Q: A lone tyrosine stands out in this mostly helical site on the RWD domain of the mouse E3 ubiquitin-protein ligase RNF25. The binder is an antibody Fv.

The target sequence: SEVEVLESIYLDELQVMKGNGRSPWEIFITLHPATAEVQDSQFVCFTLVLRIPVQYPHEVPQISIRNPRGLSDEQIHKISQALGHVAKEGLGTAMLYELIEKGKEILTDN

The starting design: VH: QVQLVQSGAEVKKPGASVKVSCKAFGYYIMYYYMHWVRQAPGQGLEWVGWINNDNGNTNYAQKFQGRVTMTRDTSISTAYMELSRLRSDDTAVYYCARSVGPSGQFYIWGQGTMVTVSS VL: DIQMTQSPSSVSASVGDRVTIACRASESVGHKLNWYQQRPGKAPQLLIYAAGILASGVPSRFSGSGSGTDFTLTINSLQPEDFATYYCQQSFSLRWTFGGGTKLEIK

Co-folded model of the target and the binder:
């Protein structure tokens, strides 16, 4: 249900690998800075991968960053750390939208 | 366990300033924005502005530009809103509310602080 | 700033009724539209975010739809505890704005 709404919001930017009772769902989305005035800085991006465990939202998603562009290793580490904190502090609630939007915000702010 | 606790009610005279505090429990404020929203008696909700607790950057509603200042002290997990040159129509309940980002939503609200500006 | 217009400003309905509240933005806000419920004397509570995602713990009789400029909040099978004021709010622009509110009165 949450994933279906996300698909309607992000359309073809969001890729979903459907899980089953033993395999987790996975979500893939390539994130760019959100500001319109930074068209020329769209070279900064990464693919956010969220692996959704069976017990979600009572267990946090596994968060991975793939194919980063325009980002240093330290920036990638900071992004992972921030997303990890937000996920942990969101335990018990649907958090996938907030994680995606936080990722976009971090790219925009930095 | 996550909660926002605001300072107590204030009574002020026109022309004075008020500073309302909002202390966060159960999370690290540096990863979140703090918003301030007010509500005059019998009226709707009015967004005042936000502060990015990480870097201190702020963004205020146009009508409050020049009269509001938002700050935070991450060492005590507290955000502040100061409103100056108070008028009787600033009488309202002032709420703090947390968001994850500048385009998020308000899952967590403070209890509200009544500010009364006596004419 | 993006102006948010709610209609109606108030509505009276009976328990069991279906109620729809409209929210219109003066320019597109995409899906960045939230709905809040506020009971008298209480802080607002999030009902719906991103136009259509139910907040945790919100009953399934609540639903939201729309994108761009036109949004609706629907309550199916109205219950006595739904007596409250409802606000839409956009988070698309740097300066967030609320709708004027819709007061739901139960007959």
């Amino acid at each position: 249900s949450e994933v279906e709404v996300l698909e309607s919001i992000y359309l073809d930017e969001l890729q979903v690998m459907k899980g089953n009772g033993r395999s987790p769902w996975e979500i893939f989305i390539t994130l760019h800075p959100a500001t319109a005035e930074v068209q020329d800085s769209q070279f900064v991006c990464f693919t956010l991968v969220l692996r959704i465990p069976v017990q979600y939202p009572h267990e946090v998603p596994q968060i991975s960053i793939r194919n980063p562009r325009g980002l240093s290793d330290e920036q990638i580490h900071k992004i992972s750390q921030a997303l990890g904190h937000v996920a942990k502090e969101g335990l018990g609630t649907a958090m996938l939208y907030e994680l995606i939007e936080k990722g976009k915000e971090i790219l925009t702010d930095n | 366990q996550v909660q926002l606790v605001q300072s107590g009610a204030e009574v002020k005279k026109p022309g004075a300033s008020v500073k309302v505090s909002c202390k966060a429990f159960g999370y690290y404020i540096m990863y979140y924005y703090m918003h301030w929203v007010r509500q005059a008696p019998g009226q709707g909700l009015e967004w005042v502005g936000w502060i990015n607790n990480d870097n201190g950057n702020t963004n205020y509603a146009q009508k409050f530009q020049g009269r509001v200042t938002m700050t935070r002290d991450t060492s005590i997990s507290t955000a502040y809103m100061e409103l100056s040159r108070l008028r009787s129509d600033d009488t309202a309940v002032y709420y703090c509310a947390r968001s994850v980002g500048p385009s998020g939503q308000f899952y967590i609200w403070g209890q509200g602080t009544m500010v009364t500006v006596s004419s | 700033d993006i102006q948010m217009t709610q209609s109606p400003s108030s509505v009276s309905a009976s328990v069991g009724d279906r109620v729809t509240i409209a929210c219109r933005a003066s320019e597109s806000v995409g899906h960045k539209l939230n709905w809040y419920q506020q009971r008298p004397g209480k802080a607002p509570q999030l009902l719906i975010y991103a136009a259509g995602i139910l907040a945790s713990g919100v009953p399934s009789r609540f639903s939201g739809s729309g994108s761009g400029t036109d949004f609706t909040l629907t309550i199916n099978s109205l219950q006595p505890e739904d007596f409250a004021t409802y606000y839409c709010q956009q988070s698309f622009s740097l300066r967030w704005t609320f709708g004027g509110g819709t007061k739901l009165e139960i007959k």

How should I read its mutants?

A: None of these binders has been made or assayed, so structures and outcomes alike are predictions. Each mutant is compared with the parent, the best design so far. HC and LC mark the antibody's heavy and light chains, each numbered sequentially; residues without a chain label belong to the target.

Q: What happens with HC Tyr31→Asp in CDR-H1 and LC Ala50→Trp in CDR-L2?

A: The modelled interface deteriorates. One mutation trades a ring for a negative charge and the other adds considerable bulk, but neither parent nor mutant can be placed reliably on the target, so contacts offer no explanation.

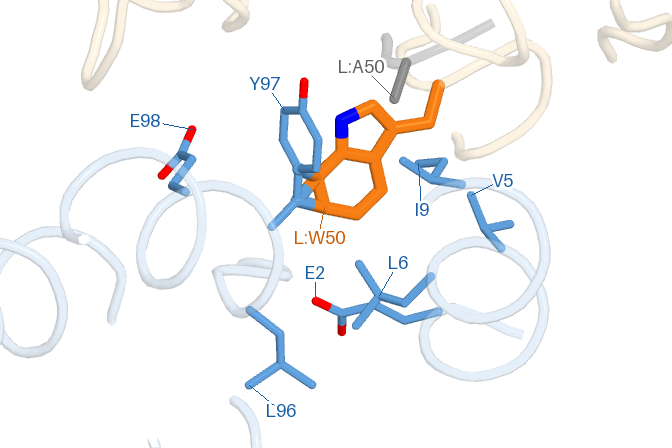
LC Ala50→Trp, with the old side chain gray, the new one orange, and target residues including Val5, Ile9 and Tyr97 blue. These views use one predicted model apiece and draw its polar contacts as dashes; only those that persist from model to model count as bonds in the text.

Q: And LC Ala50→Tyr with LC Ile53→Val, both in CDR-L2?

A: Again the modelled interface deteriorates. The loop gains an aromatic ring and loses a little aliphatic bulk, and how it meets the target remains uncertain.

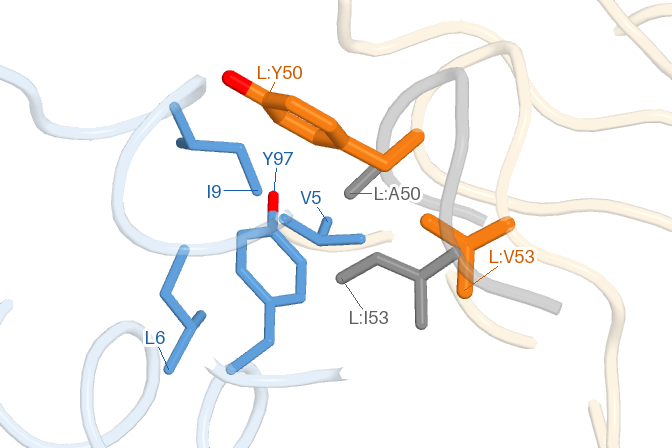
LC Ala50→Tyr and LC Ile53→Val with target Val5, Leu6, Ile9 and Tyr97.

Q: What about HC Tyr27→Arg and HC Tyr31→Thr?

A: The modelled interface is about the same, so the parent stays. Two CDR-H1 rings give way to polar side chains without yielding a dependable binding arrangement.

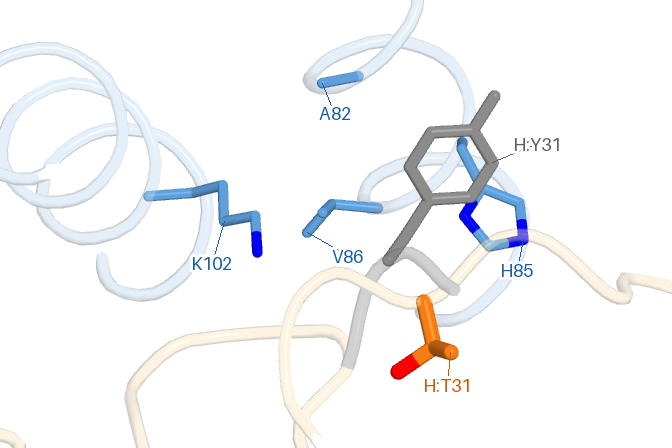
HC Tyr31→Thr with target Ala82, His85, Val86 and Lys102.

Q: How does HC Ser103→Lys in CDR-H3 fare alongside LC Ala50→Ile?

A: This pair makes the modelled interface deteriorate. It adds a positive charge and a branched hydrophobic side chain, but there are no trustworthy contacts to show which matters.

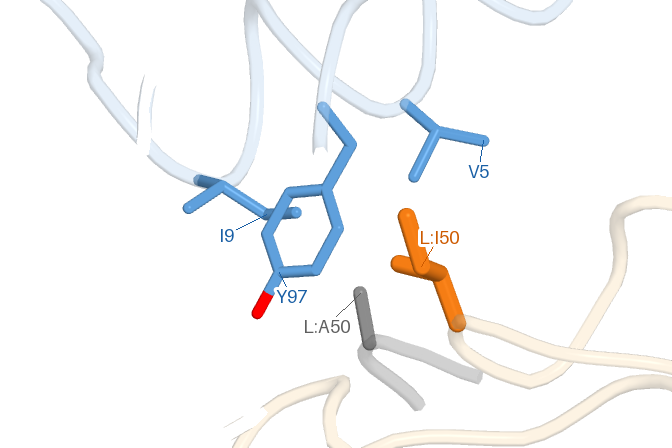
LC Ala50→Ile with target Val5, Ile9 and Tyr97.

Q: And HC Tyr33→Asn in CDR-H1 with LC Ala50→Leu?

A: The modelled interface deteriorates, with the placement still unresolved. Every mutant that enlarges LC Ala50 falls behind, which suggests limited room there, although each carries another mutation too.

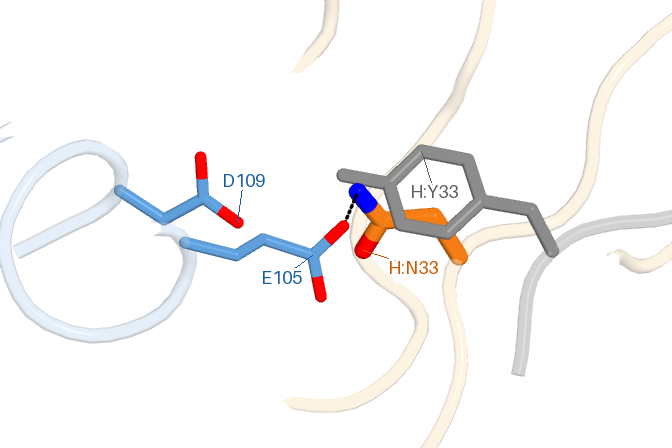
HC Tyr33→Asn with target Glu105 and Asp109.

Q: What comes of HC Tyr33→Lys with the framework mutation LC Tyr49→Trp?

A: The modelled interface improves greatly, and this mutant becomes the parent. The antibody now takes a well-defined position. HC Lys33 lies against Glu105 and forms a salt bridge with Asp109, while LC Trp49 rests on Tyr97. A flexible cation plausibly suits two acids one helical turn apart, and a broad indole suits an aromatic neighbour, though their contributions cannot be separated here.

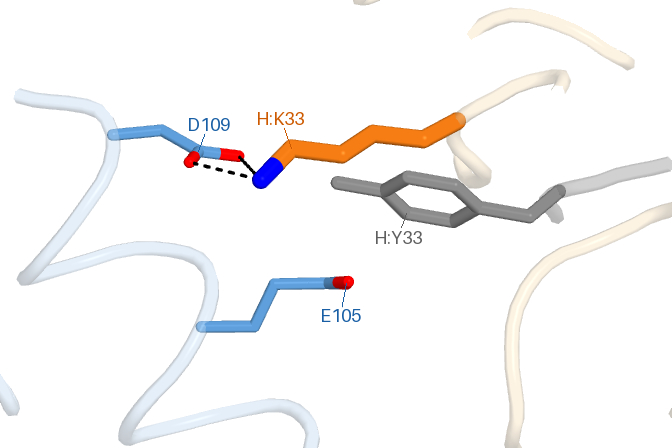
HC Tyr33→Lys with target Glu105 and Asp109.

Q: From that parent, what do HC Tyr27→Arg and HC Lys33→Asn do?

A: The modelled interface deteriorates sharply, and the defined placement disappears. In the parent, HC Tyr27 only grazes Glu89, whereas HC Lys33 pairs with Asp109. The likelier cause is therefore the short, neutral asparagine, which cannot supply that salt bridge.

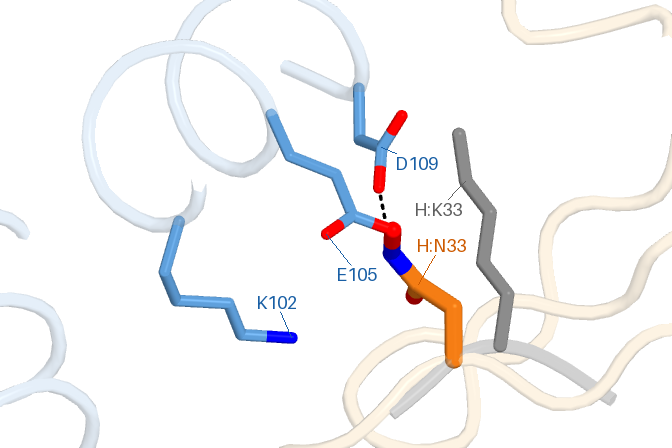
HC Lys33→Asn with target Lys102, Glu105 and Asp109.

Q: What about HC Tyr28→Asp in CDR-H1, HC Gly101→Thr in CDR-H3 and LC His31→Phe in CDR-L1?

A: The modelled interface holds roughly level, and the parent stays. HC Asp28 gives up most of the tyrosine's contact with His85. HC Thr101 hydrogen-bonds to Glu98 where glycine has no stable partner, and LC Phe31 sits more fully against Ile9 than histidine does. The antibody also shifts, and the gains and losses may cancel.

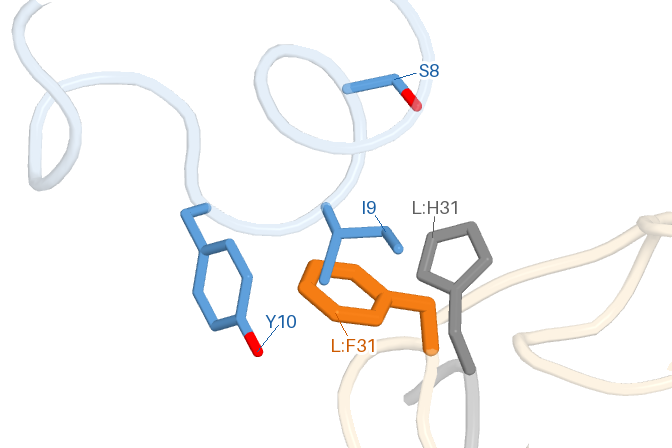
LC His31→Phe with target Ser8, Ile9 and Tyr10.

Q: And HC Gly101→Thr paired with LC Gly52→Leu in CDR-L2?

A: There is no appreciable change in the modelled interface, so neither is kept. The threonine leans on Glu101, and HC Ser103 and HC Gln105 gain hydrogen bonds to Glu98 and Thr93, respectively. LC Leu52, like the glycine, finds no lasting partner. Extra contacts alone do not guarantee a better prediction.

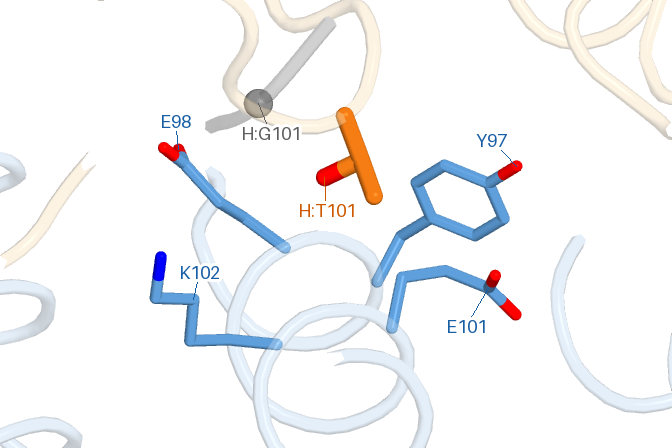
HC Gly101→Thr with target Tyr97, Glu98, Glu101 and Lys102.

Q: What follows from HC Asn52→Arg in CDR-H2 and LC Ser56→Leu in CDR-L2?

A: The modelled interface probably deteriorates. HC Asn52 hydrogen-bonds to Asp109, whereas the longer arginine reaches the backbone of Glu105, Thr108 and Asn110. The antibody moves, losing the salt bridges from HC Lys33 to Asp109 and HC Asp54 to Lys78, which may outweigh the new bonds. LC position 56 only skims Thr93 either way.

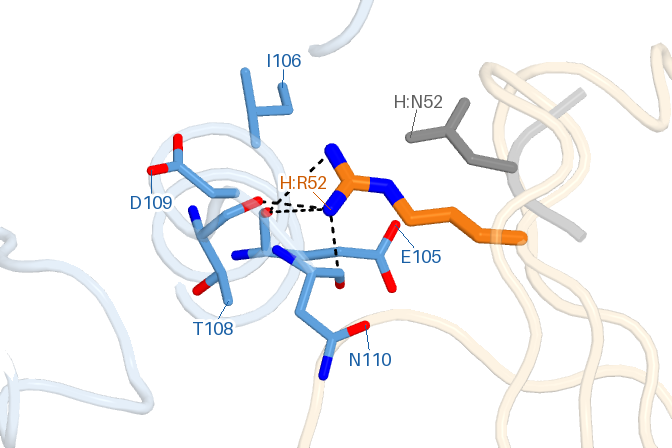
HC Asn52→Arg with target Glu105, Thr108, Asp109 and Asn110.

Q: Suppose HC Tyr28→Asp and LC His31→Phe come with HC Tyr107→Arg in CDR-H3?

A: The modelled interface improves, and all three carry forward. HC Arg107 forms a salt bridge with Glu98, where the tyrosine has no persistent contact. HC Asp28 largely withdraws from His85, and LC Phe31 loses histidine's faint contacts with Ser8 and Ile9. Elsewhere, CDR-H3 gains backbone hydrogen bonds to Glu105 and Tyr97, while LC Lys32 loses its bridge to Glu101. Arginine seems the likeliest contributor, since the other two bring no gain when combined with HC Gly101→Thr, but no mutant isolates it.

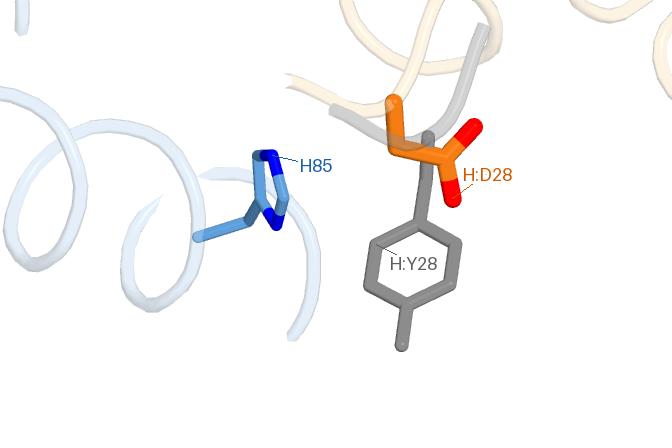
HC Tyr28→Asp with target His85.

Q: How does this parent respond to HC Lys33→Tyr and HC Gly101→Thr?

A: Its modelled interface deteriorates severely. Tyrosine still hydrogen-bonds to Glu105 and Asp109, but lysine forms salt bridges with both, so the charge appears important. Threonine lies against Glu101, Lys102 and Glu105 without glycine's backbone bond to Glu105, and neighbouring HC Pro102 comes away from Ala34 and Lys104. Both mutations may contribute.

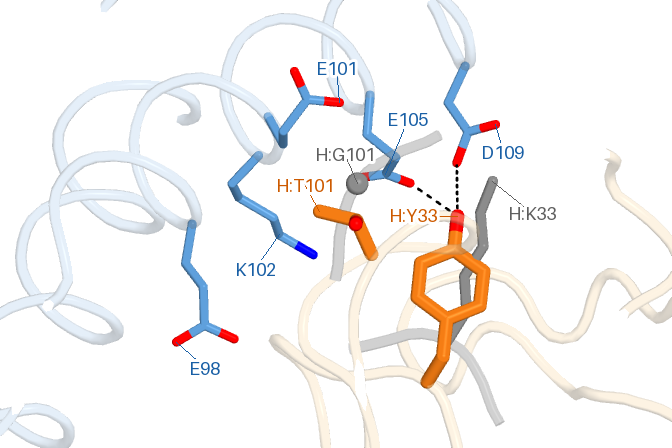
HC Lys33→Tyr and HC Gly101→Thr with target Glu101, Lys102, Glu105 and Asp109.

Q: What about HC Gln105→Pro in CDR-H3 and LC Leu94→Arg in CDR-L3?

A: It is likely, though uncertain, that the modelled interface deteriorates. HC position 105 is marginal to the interface with either residue, while the arginine keeps little of leucine's contact with Thr35. HC Lys33 also loses its bridge to Asp109, so part of the cost may be indirect.

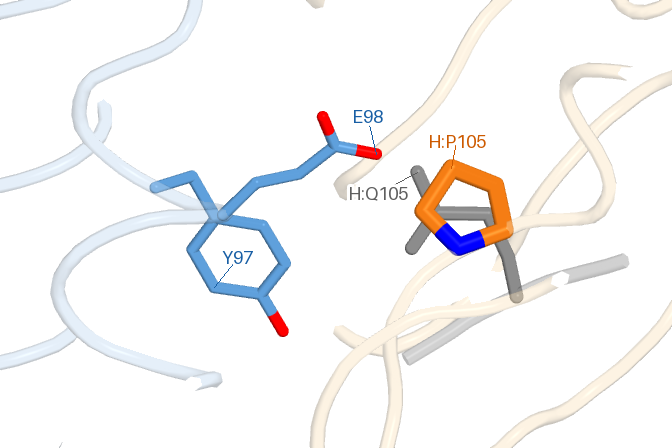
HC Gln105→Pro with target Tyr97 and Glu98.

Q: And HC Asn53→Leu in CDR-H2, together with HC Gly101→Thr and HC Pro102→Ser?

A: The modelled interface probably deteriorates. Proline nestles among Ala34, Glu101, Lys104 and Glu105; serine exchanges that for hydrogen bonding to Glu105, perhaps a poor return for the lost nonpolar surface. Threonine again trades glycine's backbone bond for side-by-side contact. Neither residue at HC position 53 engages the target steadily, but adjacent HC Asn52 loses its bond to Asp109.

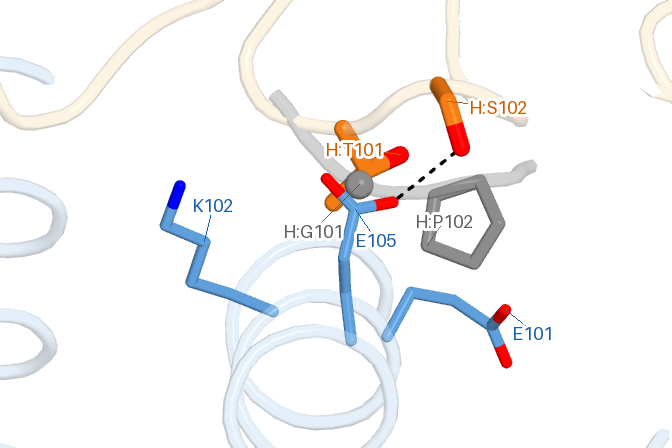
HC Pro102→Ser and HC Gly101→Thr with target Glu101, Lys102 and Glu105, the parent overlaid on the mutant's pose.

Q: What do HC Tyr32→His in CDR-H1 and HC Pro102→Met do?

A: With these the modelled interface improves, giving a new parent. Histidine keeps tyrosine's hydrogen bond to Glu89 while releasing His85 and Val86. Methionine keeps proline's neighbours and adds a backbone-to-backbone hydrogen bond with Glu101, plausibly because it has the amide hydrogen that proline lacks. HC Ser103 settles against Tyr97 and LC Lys32 regains its bridge to Glu101, although some other CDR-H3 backbone bonds go. The credit belongs to the pair.

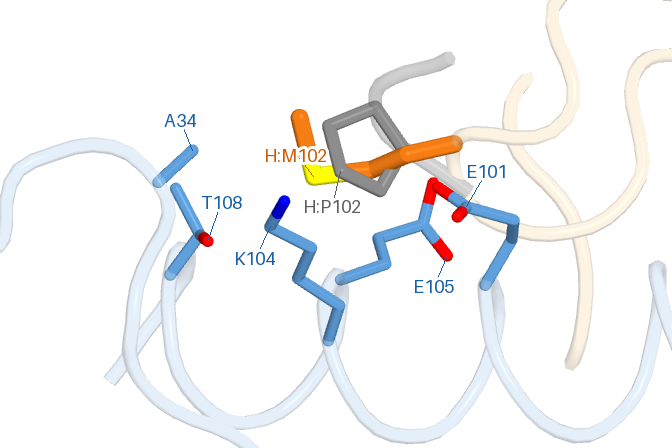
HC Pro102→Met with target Ala34, Glu101, Lys104 and Glu105.

Q: What if HC His32→Tyr is combined with HC Gly101→Thr?

A: The modelled interface deteriorates. Tyrosine recovers His85 and Val86 and still bonds to Glu89. Threonine presses against Glu98, Glu101 and Lys102, where glycine only brushes the helix, but HC Met102 loses its hold on Glu101, backbone bond included. Threonine seems tolerated in an earlier parent, so any penalty from it may depend on the surrounding loop.

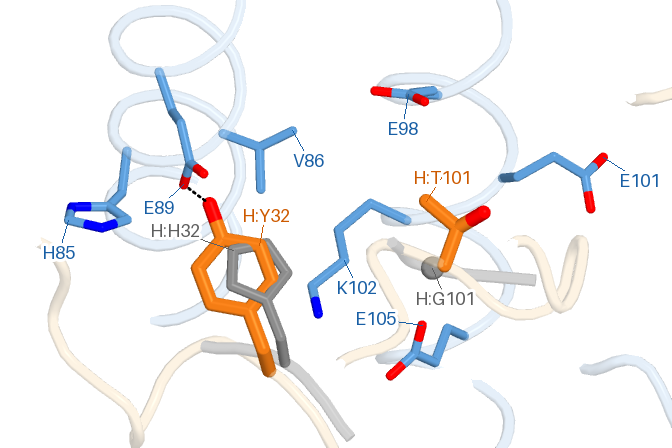
HC His32→Tyr and HC Gly101→Thr with target His85, Val86, Glu89, Glu98, Glu101 and Lys102.

Q: How about HC His32→Lys and HC Lys33→Arg?

A: The modelled interface deteriorates steeply. HC Lys32 replaces the hydrogen bond to Glu89 with a salt bridge, but HC Arg33 bridges only Glu105, leaving Asp109. HC Asp54 switches from Lys78 to Lys102 and ends up near the like-charged Glu105. Positive charge alone seems insufficient without the geometry to match.

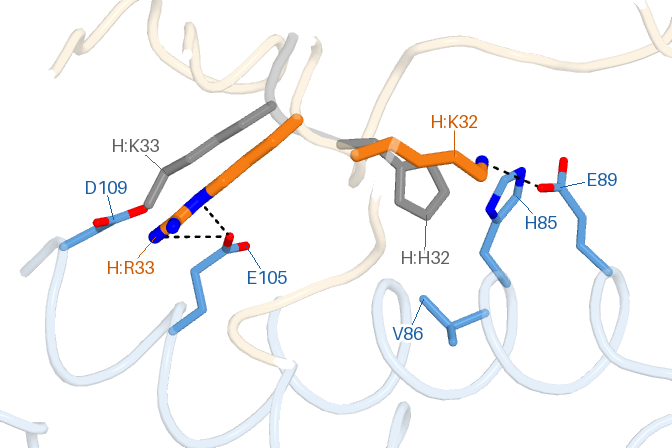
HC His32→Lys and HC Lys33→Arg with target Glu89, Glu105 and Asp109.

Q: And HC Lys33→Tyr with HC Ser103→Met?

A: Here the modelled interface deteriorates greatly. Tyrosine offers a hydrogen bond to Asp109 in place of lysine's salt bridges. Serine fits against Tyr97 and Glu101, whereas the larger methionine hardly reaches Ala34 and Glu101, and HC Met102 loses its contacts with those two. Lost charge pairing and a disturbed CDR-H3 could both be responsible.

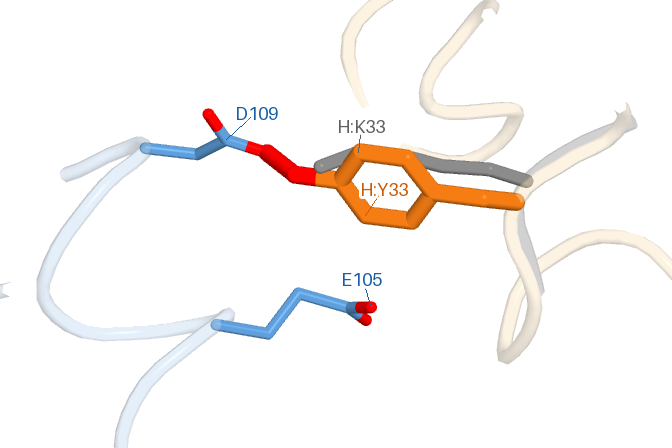
HC Lys33→Tyr with target Glu105 and Asp109.

Q: What happens with HC Lys33→Pro, HC Ser103→Gly and, in CDR-L1, LC Lys32→Tyr?

A: The modelled interface deteriorates by a wide margin, and the antibody can no longer be placed with confidence. The mutations remove the lysines that pair with Glu105, Asp109 and Glu101, along with the serine beside Tyr97. Any relief of repulsion between LC Lys32 and Lys104 apparently fails to compensate.

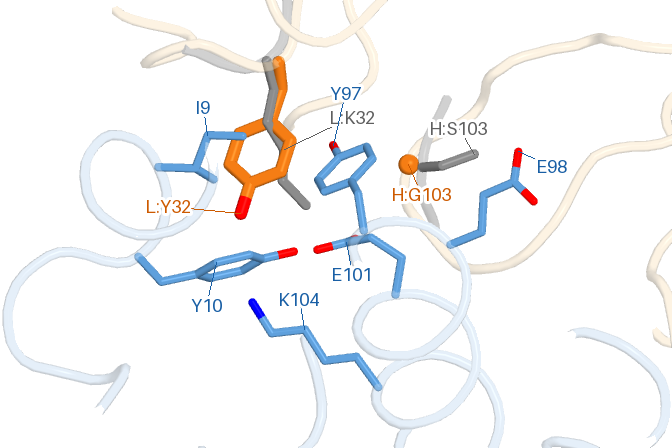
LC Lys32→Tyr and HC Ser103→Gly with target Ile9, Tyr97, Glu101 and Lys104.

Q: Which design comes out best overall?

A: The one combining HC Tyr28→Asp, HC Tyr32→His, HC Tyr33→Lys, HC Pro102→Met, HC Tyr107→Arg, LC His31→Phe and LC Tyr49→Trp. Its modelled interface is confidently placed and improves greatly on the start.

Its sequence: VH: QVQLVQSGAEVKKPGASVKVSCKAFGYDIMYHKMHWVRQAPGQGLEWVGWINNDNGNTNYAQKFQGRVTMTRDTSISTAYMELSRLRSDDTAVYYCARSVGMSGQFRIWGQGTMVTVSS VL: DIQMTQSPSSVSASVGDRVTIACRASESVGFKLNWYQQRPGKAPQLLIWAAGILASGVPSRFSGSGSGTDFTLTINSLQPEDFATYYCQQSFSLRWTFGGGTKLEIK

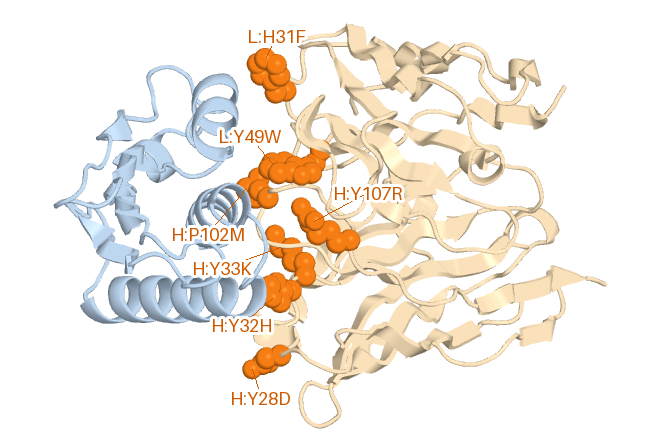
The whole final complex, with the target pale blue, the binder pale orange and side chains that differ from the start as orange spheres.

Q: So what does this target want from a binder?

A: The predictions favor well-placed positive charges along its acidic helices. The strongest case is HC Lys33, paired with Glu105 and Asp109: every mutant replacing it fares far worse, though each has other mutations. HC Arg107 meets Glu98, HC Arg98 and HC His32 meet Glu89, and LC Lys32 meets Glu101. HC Asn52 adds a hydrogen bond to Asp109, and acidic HC Asp54 answers Lys78.

They also favor nonpolar surface around those charges: HC Met102 between Ala34 and the helix, with its backbone bonded to Glu101; LC Trp49 and small HC Ser103 at Tyr97; HC Tyr31 at Ala82 and His85; LC Phe31 and LC Ala50 at Ile9; and LC Ile53 at Val5.

As far as combined mutations can show, the predictions argue against replacing HC Lys33, even with arginine, against enlarging LC Ala50 or HC Ser103, and against adding contacts at the expense of the Asp109 salt bridge or the fit of CDR-H3.